# A nanobody against yeast SUS1

The starting design was a 125-residue nanobody that lay across the helices of SUS1, a transcription and mRNA export factor from the Pichia/Candida clade.

Target sequence: MSEIYTRIENELVSSGKYKELYNMLETELRNSGWYDNFLQTVQNTMEMTPDSELQFTKLVDSLQDKGIQTVPEEVKIKVLQKISEFLKDVIE

Starting nanobody: DVQLVESGGGLVQPGGSLRLSCAASGRTDSILITGWFRQAPGKEREFVVAILVNRPINDAVSLEGRFTISRDNAKNTVYLQINSLRPEDTAVYYCASMRLPFNLLNFSPEEFQYWGQGTLVTVSS

Predicted structure:
């Protein structure tokens, strides 16, 4: 299962499409207000978390999970459509 | 689209100190995390310390208290102060950063996106 995702990621990076998808995602997230809201959530979370509870990998995982879970559905659809277009070009 | 350049490495005596710099350029406005890693010859790269926004995150190597991370937001530069240097601190030190949004496909959520070329710290006896 992870082997398939790794192959997809490698193809996206080597073709330059990963950067294109990343830039599109960033633009859509900024337009939706997600970026500003998430940065505020990160700052609040850091202020409320004591040093004894900070473990680097757990914190990064938690923040990424929250980031993904709060992505507006409209943005997810646009990104998935772009990924589908790319995969047709690469796999064919 | 983010470039990281480390500086400040060199040859130092045991017990000395160094301050390493990590200057960021490009699309720096959403860098969330900057961290320092090191790799000694023949060893795997290991995490030293990171800073998330303005809060240091110490773990493993940095818990002994000889490593202090700080940030100068006006210069887009993160610093690593290393005190009481020991021969085992000899390594190439890398800075790395992660910016928003995280990895697009969530294949490797803990991996840093951008890495510098490294700066060599040598502690001689």
């Amino acid at each position: 299962m992870s082997e398939i995702y790794t192959r997809i990621e490698n193809e996206l990076v080597s073709s330059g499409k990963y950067k294109e998808l990343y830039n599109m995602l960033e633009t859509e997230l900024r337009n939706s207000g997600w970026y500003d809201n998430f940065l505020q959530t990160v700052q609040n979370t850091m202020e409320m978390t004591p040093d004894s509870e900070l473990q680097f990998t757990k914190l990064v995982d938690s923040l990424q999970d929250k980031g993904i879970q709060t992505v507006p559905e409209e943005v997810k659809i646009k990104v998935l459509q772009k990924i589908s277009e790319f995969l047709k070009d690469v796999i064919e | 689209d983010v470039q990281l350049v480390e500086s400040g490495g060199g040859l130092v005596q045991p017990g000395g100190s160094l301050r390493l710099s990590c200057a960021a350029s490009g699309r720096t406005d959403s860098i969330l995390i900057t961290g320092w890693f090191r790799q000694a010859p023949g060893k795997e790269r290991e995490f030293v310390v990171a800073i998330l926004v303005n809060r240091p995150i110490n773990d493993a190597v940095s818990l002994e208290g000889r490593f202090t991370i700080s940030r100068d937001n006006a210069k887009n530069t993160v610093y690593l102060q290393i005190n009481s240097l020991r021969p085992e601190d000899t390594a190439v030190y890398y800075c790395a950063s992660m910016r928003l949004p995280f990895n697009l496909l969530n294949f490797s959520p803990e991996e840093f996106q951008y890495w510098g070329q490294g700066t060599l710290v040598t502690v001689s006896s």

All structures and binding outcomes here were computed, not measured. Numbering runs sequentially along each chain and follows no antibody scheme.

The binder's CDR3 laid L100, P101 and F102 into a hydrophobic surface around target Y22, L25, F38 and L63. Its CDR2 and framework F47 gathered around target F56. At the edges, binder R27 and R99 formed salt bridges with target E26, as did binder R55 with target D51. Each round mutated the best design so far, the incumbent.

## Round 1

F107→H/E111→Y appeared beneficial to predicted binding, and both CDR3 mutations were carried forward. Histidine kept the phenylalanine's contact with target Y5 and added a hydrogen bond to the backbone of target S2. Binder E111 had made no steady contact, whereas tyrosine lay against target V60 and Q64 and hydrogen-bonded to target D61. Trading an acid for a hydrogen-bonding ring plausibly suited that acidic neighborhood, though neither mutation was tested alone.

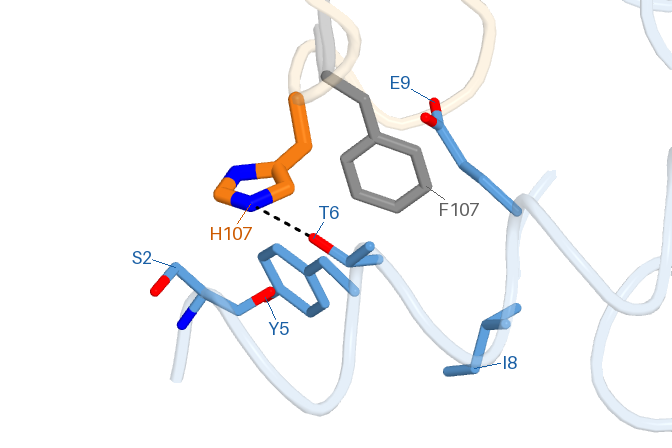
F107→H near target S2, Y5 and E9, with the old side chain gray, the new one orange and target residues blue. Dashes in these pictures mark polar contacts in a single prediction; some don't hold up in repeat predictions, and the text doesn't count them.

## Round 2

The H107→Y/Q113→D variant was predicted to underperform the incumbent by a wide margin. Binder H107 had touched target S2 and Y5, and binder Q113 had hydrogen-bonded to target Y22. The variant could not be placed on the target with any confidence, so no new contacts could explain the loss.

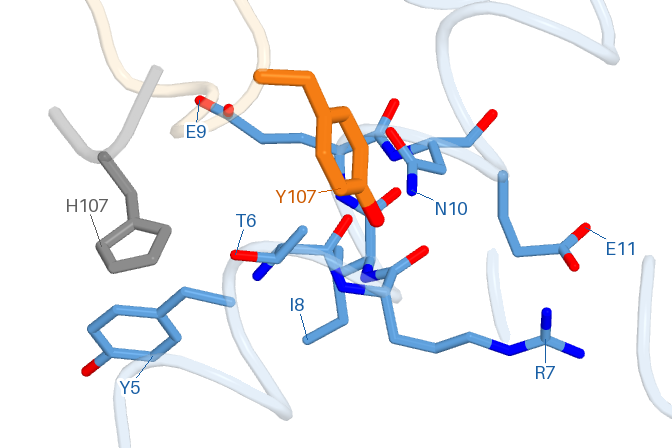
H107→Y, with the variant laid onto the earlier pose, near target Y5, T6 and E9.

## Round 3

The D29→Y/P101→Y change hurt modelled binding. In CDR1, tyrosine replaced a salt bridge to target R30 with simple packing. Binder P101, which in the incumbent nestled among target W34, F38, L63 and Q64, gave way to a ring that reached toward target Y22 and hydrogen-bonded to E26. The lost charge pair or the poorer fit to proline's niche could have been responsible.

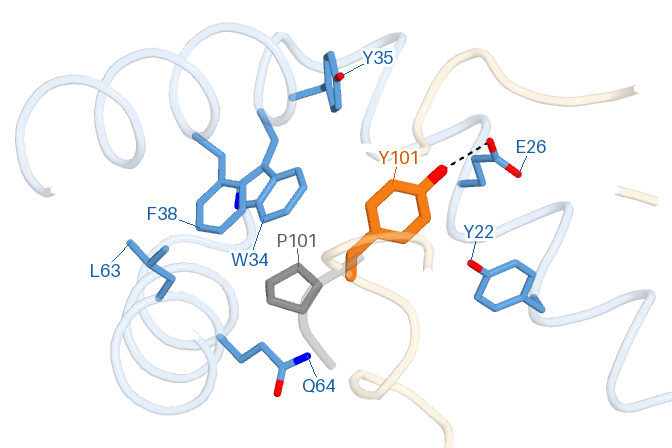
P101→Y among target Y22, E26, W34, F38, L63 and Q64.

## Round 4

V53→G appeared favorable for predicted binding and joined the incumbent. Neither valine nor glycine at this CDR2 position touched the target steadily. Nearby, binder I57 gained contact with target L54, while binder F102 lost target L25 and V71. Glycine may have let the loop settle more comfortably, but the contacts offered no direct explanation.

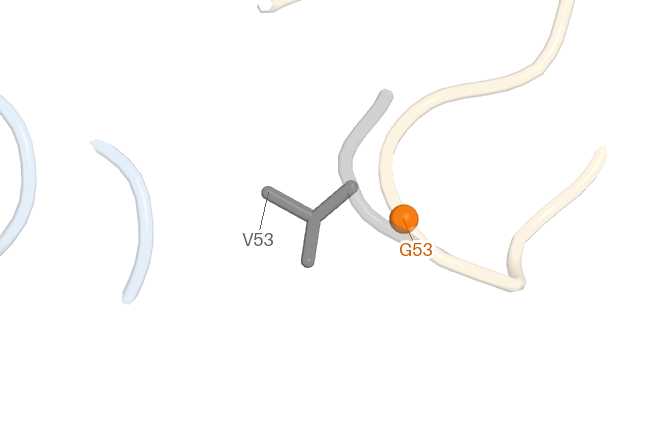
V53→G, with no target residue close enough to be drawn.

## Round 5

In the prediction, the I57→L/H107→Y variant fell short of the incumbent. Leucine in CDR2 met the same target residues as isoleucine had: L54, F56 and L59. Tyrosine, however, gave up the histidine's contact with target Y5 and only grazed target E9, making binder position 107 the likelier culprit.

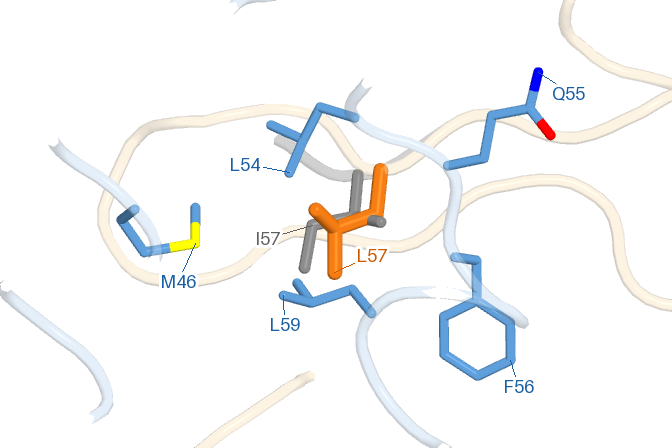
I57→L beside target L54, F56 and L59.

## Round 6

H107→Y/Q113→D, now on the G53 background, badly hurt computed binding. Aspartate preserved the glutamine's hydrogen bond to target Y22, though not its packing, and tyrosine lost target Y5 without finding another steady partner. Binder L32 and L104 also came away from target V42 and L25, suggesting a wider loosening.

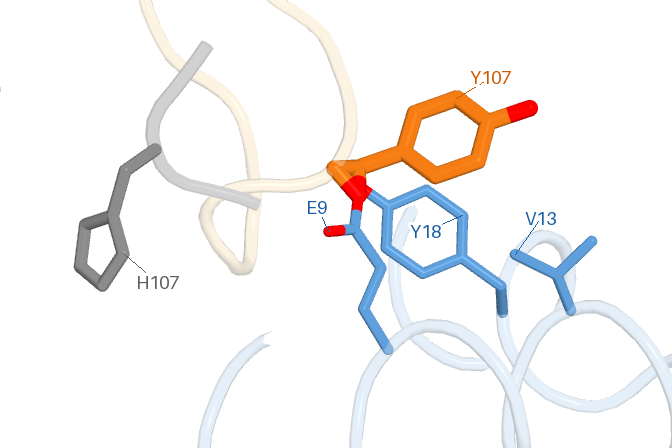
H107→Y near target E9, V13 and Y18, with the old binder laid onto the new pose.

## Round 7

R99→L/H107→F appeared strongly detrimental to predicted binding. Phenylalanine extended the histidine's contact with target Y5 to E9, L12 and Y18, but leucine could not replace the arginine's salt bridge to target E26. The pose shifted, and binder L100 lost target Y22, L29 and W34. Extra packing at the edge apparently could not make up for a disturbed center.

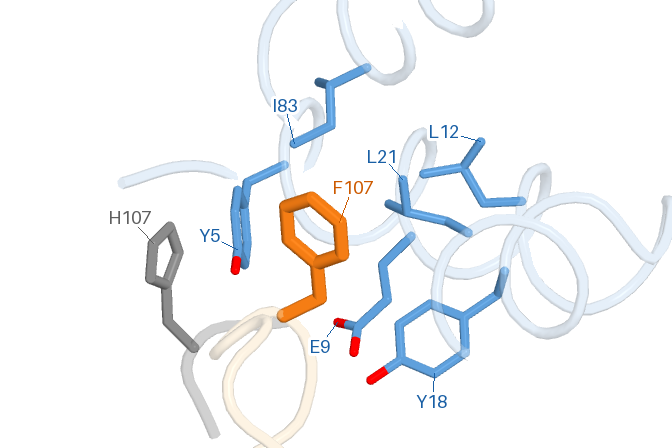
H107→F near target Y5, E9, L12 and Y18, with the old binder laid onto the new pose.

## Round 8

The I57→L/Q113→D variant was predicted to outperform the incumbent, and both mutations were kept. Leucine again covered target L54, F56 and L59, while the adjacent binder N58 gained a backbone-to-backbone hydrogen bond with target F56 and binder D59 bonded to target T57. D113 still rested against target Y22, but the glutamine's hydrogen bond there was replaced by a backbone-mediated one to target K19, whose positive charge may have suited an acid.

Both mutations had previously lost ground in the company of H107→Y, which pointed to that tyrosine as the liability.

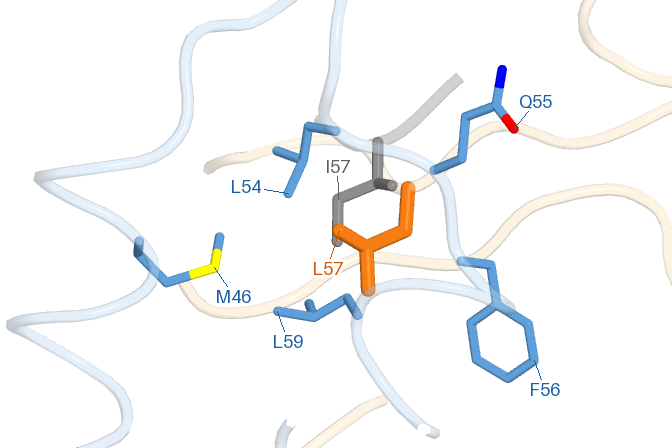
I57→L against target M46, L54, F56 and L59.

## Round 9

The S30→D change hurt predicted binding. This CDR1 serine had only brushed target E26, R30 and Y35. Aspartate formed a salt bridge with target R30 but also sat close to the like-charged E26. The pose moved, and binder R99 and L100 lost packing against target Y22, so the new charge pair seemed to cost more than it returned.

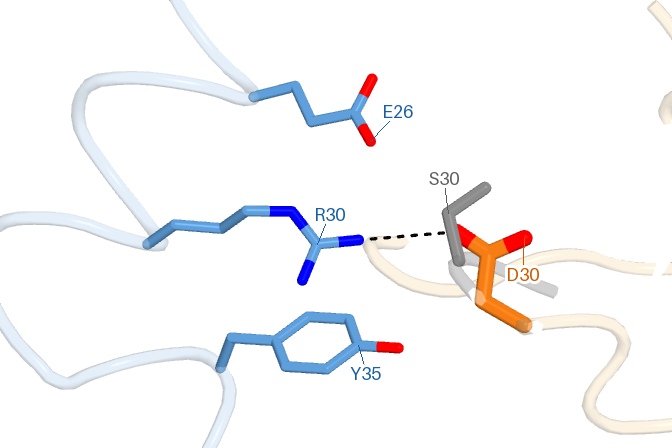
S30→D beside target E26, R30 and Y35.

## Round 10

R99→L/H107→F, applied to the updated incumbent, again appeared very damaging to modelled binding. Binder R99 had lain along target Y22, hydrogen-bonded to N23 and paired with E26; leucine did none of this. Binder H107 had skimmed target T6 and E9, and phenylalanine merely skimmed Q64 in a shifted pose. Losing the arginine was the more persuasive explanation.

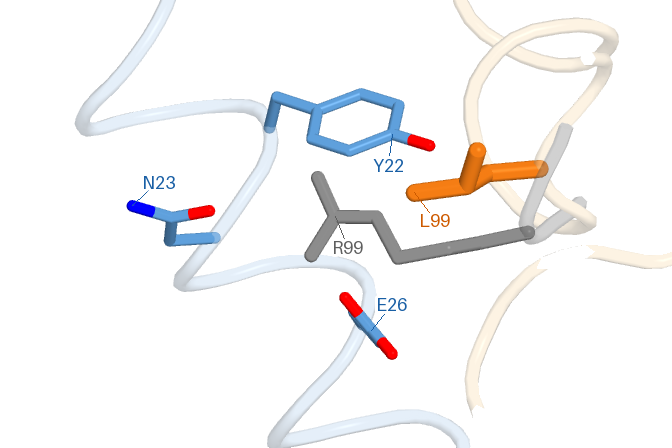
R99→L near target Y22, N23 and E26.

## Round 11

The L32→F variant's predicted binding paralleled the incumbent's, and leucine stayed. The larger CDR1 side chain kept the contact with target V42 and also reached target F38 and L63. There seemed to be room for a ring, but no clear reward for supplying one.

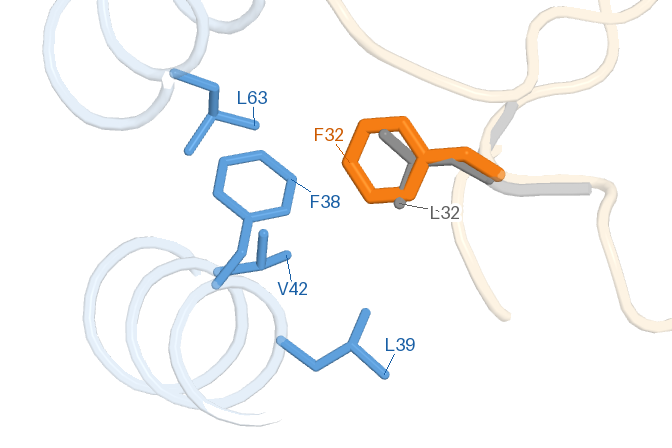
L32→F among target F38, L39, V42 and L63.

## Round 12

The L57→F/N58→W change severely hurt computed binding. Phenylalanine touched the same target residues as leucine, but tryptophan only brushed target L54 and F56, and the backbone hydrogen bond to F56 disappeared. Binder D59 also lost its bonds to target T57. The added bulk probably kept this stretch of CDR2 from lying close to the target.

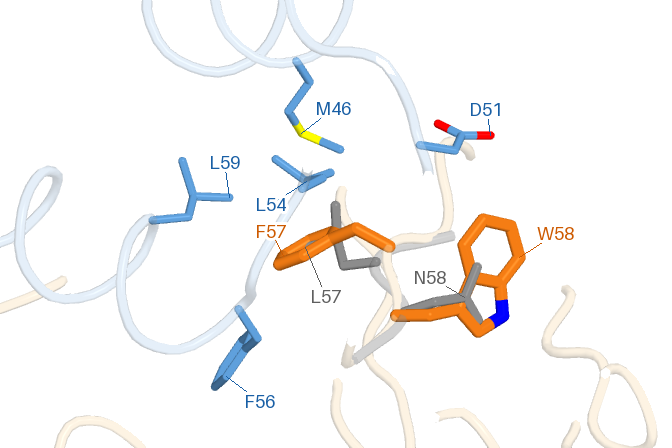
L57→F/N58→W near target L54, F56 and L59, with the old binder laid onto the new pose.

## Round 13

L100→V/Y111→A appeared highly detrimental to predicted binding. Binder L100 had spanned target Y22, L25, E26, L29, W34 and Y35, with a backbone hydrogen bond to Y22. The shorter valine touched only target W34, Y35 and F38, while alanine gave up the tyrosine's hold on target V60 and Q64. Either truncation could have left the interface underfilled.

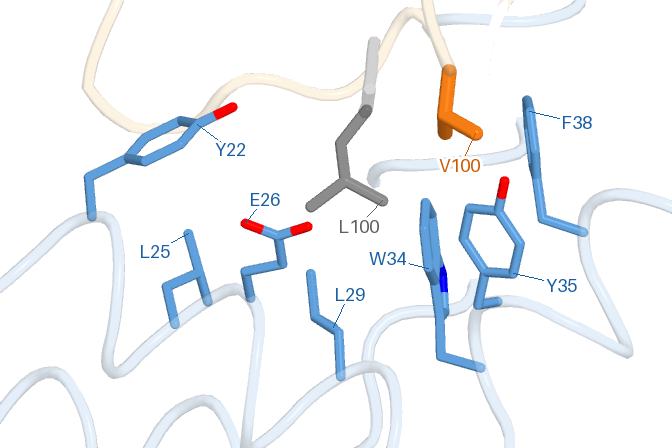
L100→V among target Y22, L25, L29, W34, Y35 and F38.

## Round 14

The L52→F/P101→V variant was computed to trail the incumbent by a long way. Phenylalanine retained target V42 and M46, and valine retained target F38, L63 and Q64, although the proline's backbone hydrogen bond to Q64 was lost, as was binder L32's contact with target V42. These modest differences hardly explained the drop; proline may have been shaping CDR3, or the ring may have crowded CDR2.

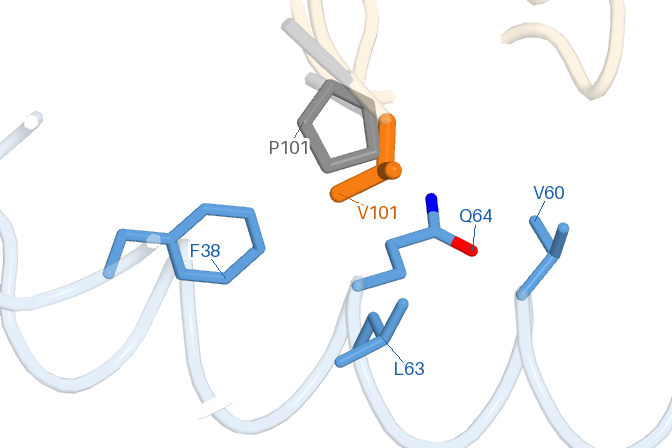
P101→V beside target F38, V60, L63 and Q64.

## Round 15

The L105→I/D113→S change weakened predicted binding. Binder L105 had touched target E9, and binder D113 had engaged target K19 and Y22; neither replacement made steady contact. Binder R99 and L100 lost their packing against target Y22 too, suggesting that these flanking residues helped seat CDR3.

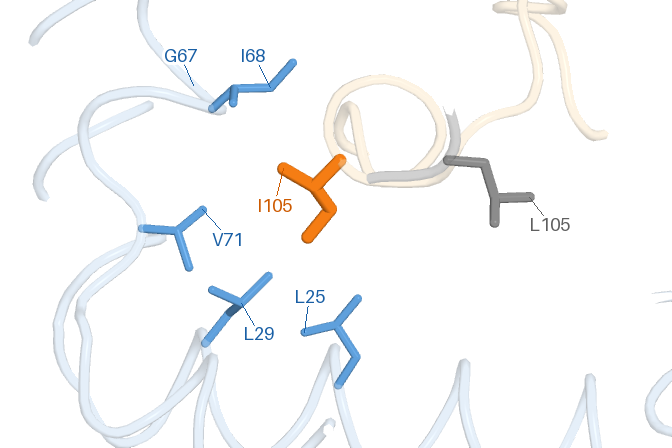
L105→I near target L25, L29, I68 and V71, with the old binder laid onto the new pose.

## Round 16

R99→G/S108→Y appeared unfavorable for modelled binding. Glycine surrendered the arginine's bonds to target N23 and E26 and only grazed Y22 and Y35. Tyrosine exchanged the serine's faint contact with target E9 for an equally faint one with Q64. Binder H107 gained a hydrogen bond to target E9, which apparently did not compensate.

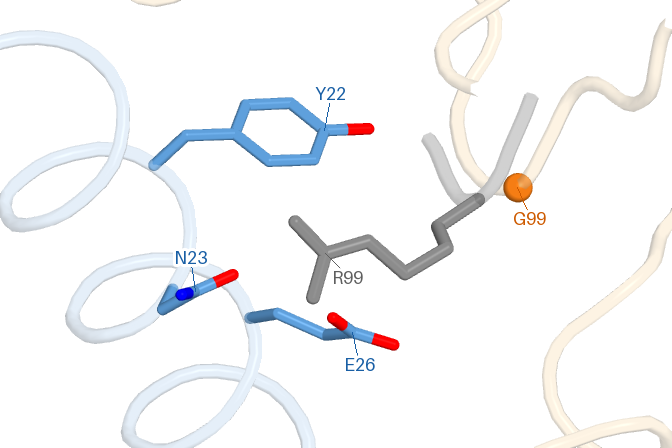
R99→G near target Y22, N23 and E26.

## Round 17

The L57→F variant was predicted to bind far less well than the incumbent. The ring kept target L54, F56 and L59 and added M46, yet binder R55 and N58 lost their hydrogen bonds to the backbone of target T49 and F56. Phenylalanine alone therefore sufficed for a loss like that in round 12, probably by wedging CDR2 out of position.

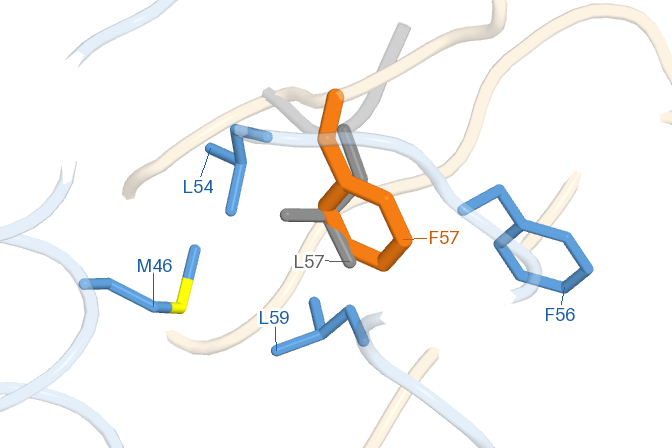
L57→F against target M46, L54, F56 and L59, with the old binder laid onto the new pose.

## Round 18

The S30→N/H107→L change sharply hurt predicted binding. Asparagine turned the serine's glancing contact with target E26 into a hydrogen bond, while leucine lost even the histidine's light touch on target T6 and E9. As with S30→D, the pose shifted and binder L100 left target Y22, hinting that position 30 was best kept small, though the leucine may have contributed.

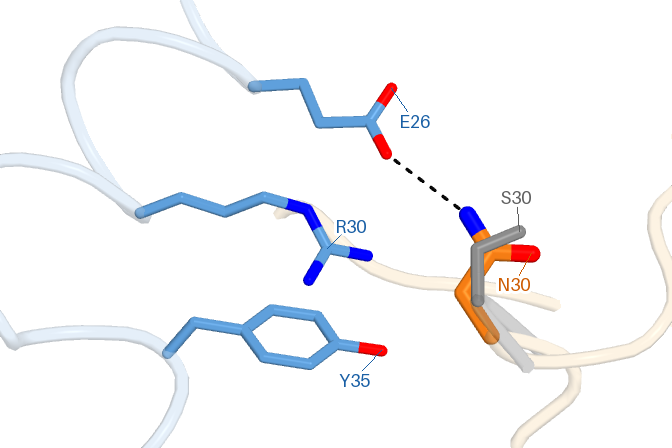
S30→N beside target E26, R30 and Y35.

## Round 19

R99→T/L100→F appeared detrimental to computed binding. Threonine barely reached target Y22 and lacked the arginine's bonds to N23 and E26. Phenylalanine lay against target E26, R30, W34 and Y35, abandoning the leucine's contacts with Y22, L25 and L29. The ring seemed to fit this hollow less well, although its effect could not be separated from the lost salt bridge.

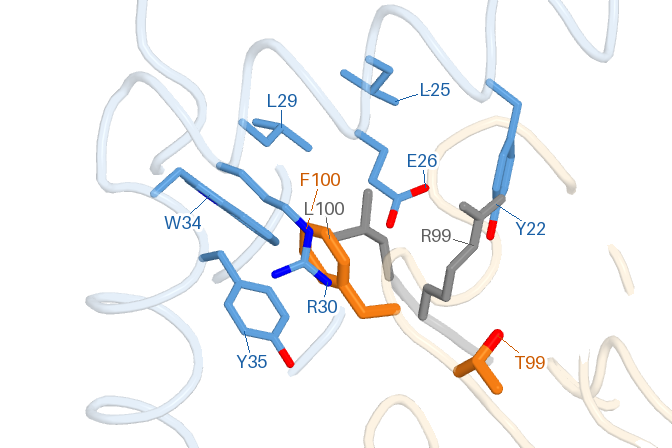
R99→T/L100→F among target Y22, L25, E26, L29, R30, W34 and Y35.

## The final design and what SUS1 wants

The best design came from round 8 and carried V53→G/I57→L/F107→H/E111→Y/Q113→D. It was predicted to bind far better than the start, with moderate confidence in its interface.

Final nanobody: DVQLVESGGGLVQPGGSLRLSCAASGRTDSILITGWFRQAPGKEREFVVAILGNRPLNDAVSLEGRFTISRDNAKNTVYLQINSLRPEDTAVYYCASMRLPFNLLNHSPEYFDYWGQGTLVTVSS

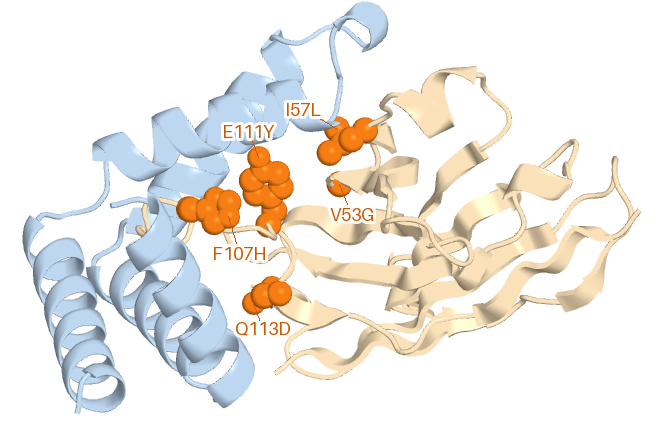
The final complex, with the target pale blue, the binder pale orange and the side chains that differ from the start as orange spheres.

The predictions favored a hydrophobic CDR3 center: leucine at binder position 100 between target Y22, L29 and W34, proline at 101 against target F38 and L63, and the unmutated F102 and L104 reaching target V71 and V79. Beside it, they favored arginine at 99 to engage target Y22, N23 and E26. The best flanks had leucine at 105, histidine at 107, tyrosine at 111 over target V60 and Q64, and aspartate at 113 near target K19 and Y22. Most of these preferences rested on paired mutations and remained inferences.

Around target F56, the predictions favored a close-fitting CDR2, with glycine at binder position 53, leucines at 52 and 57, and the hydrogen bonds of R55, N58 and D59 intact. They argued against phenylalanine at 57, an acid at 30, replacing R99, and swapping H107 for a more hydrophobic residue. Added contacts did not help modelled binding when they came at the expense of the central packing or those hydrogen bonds.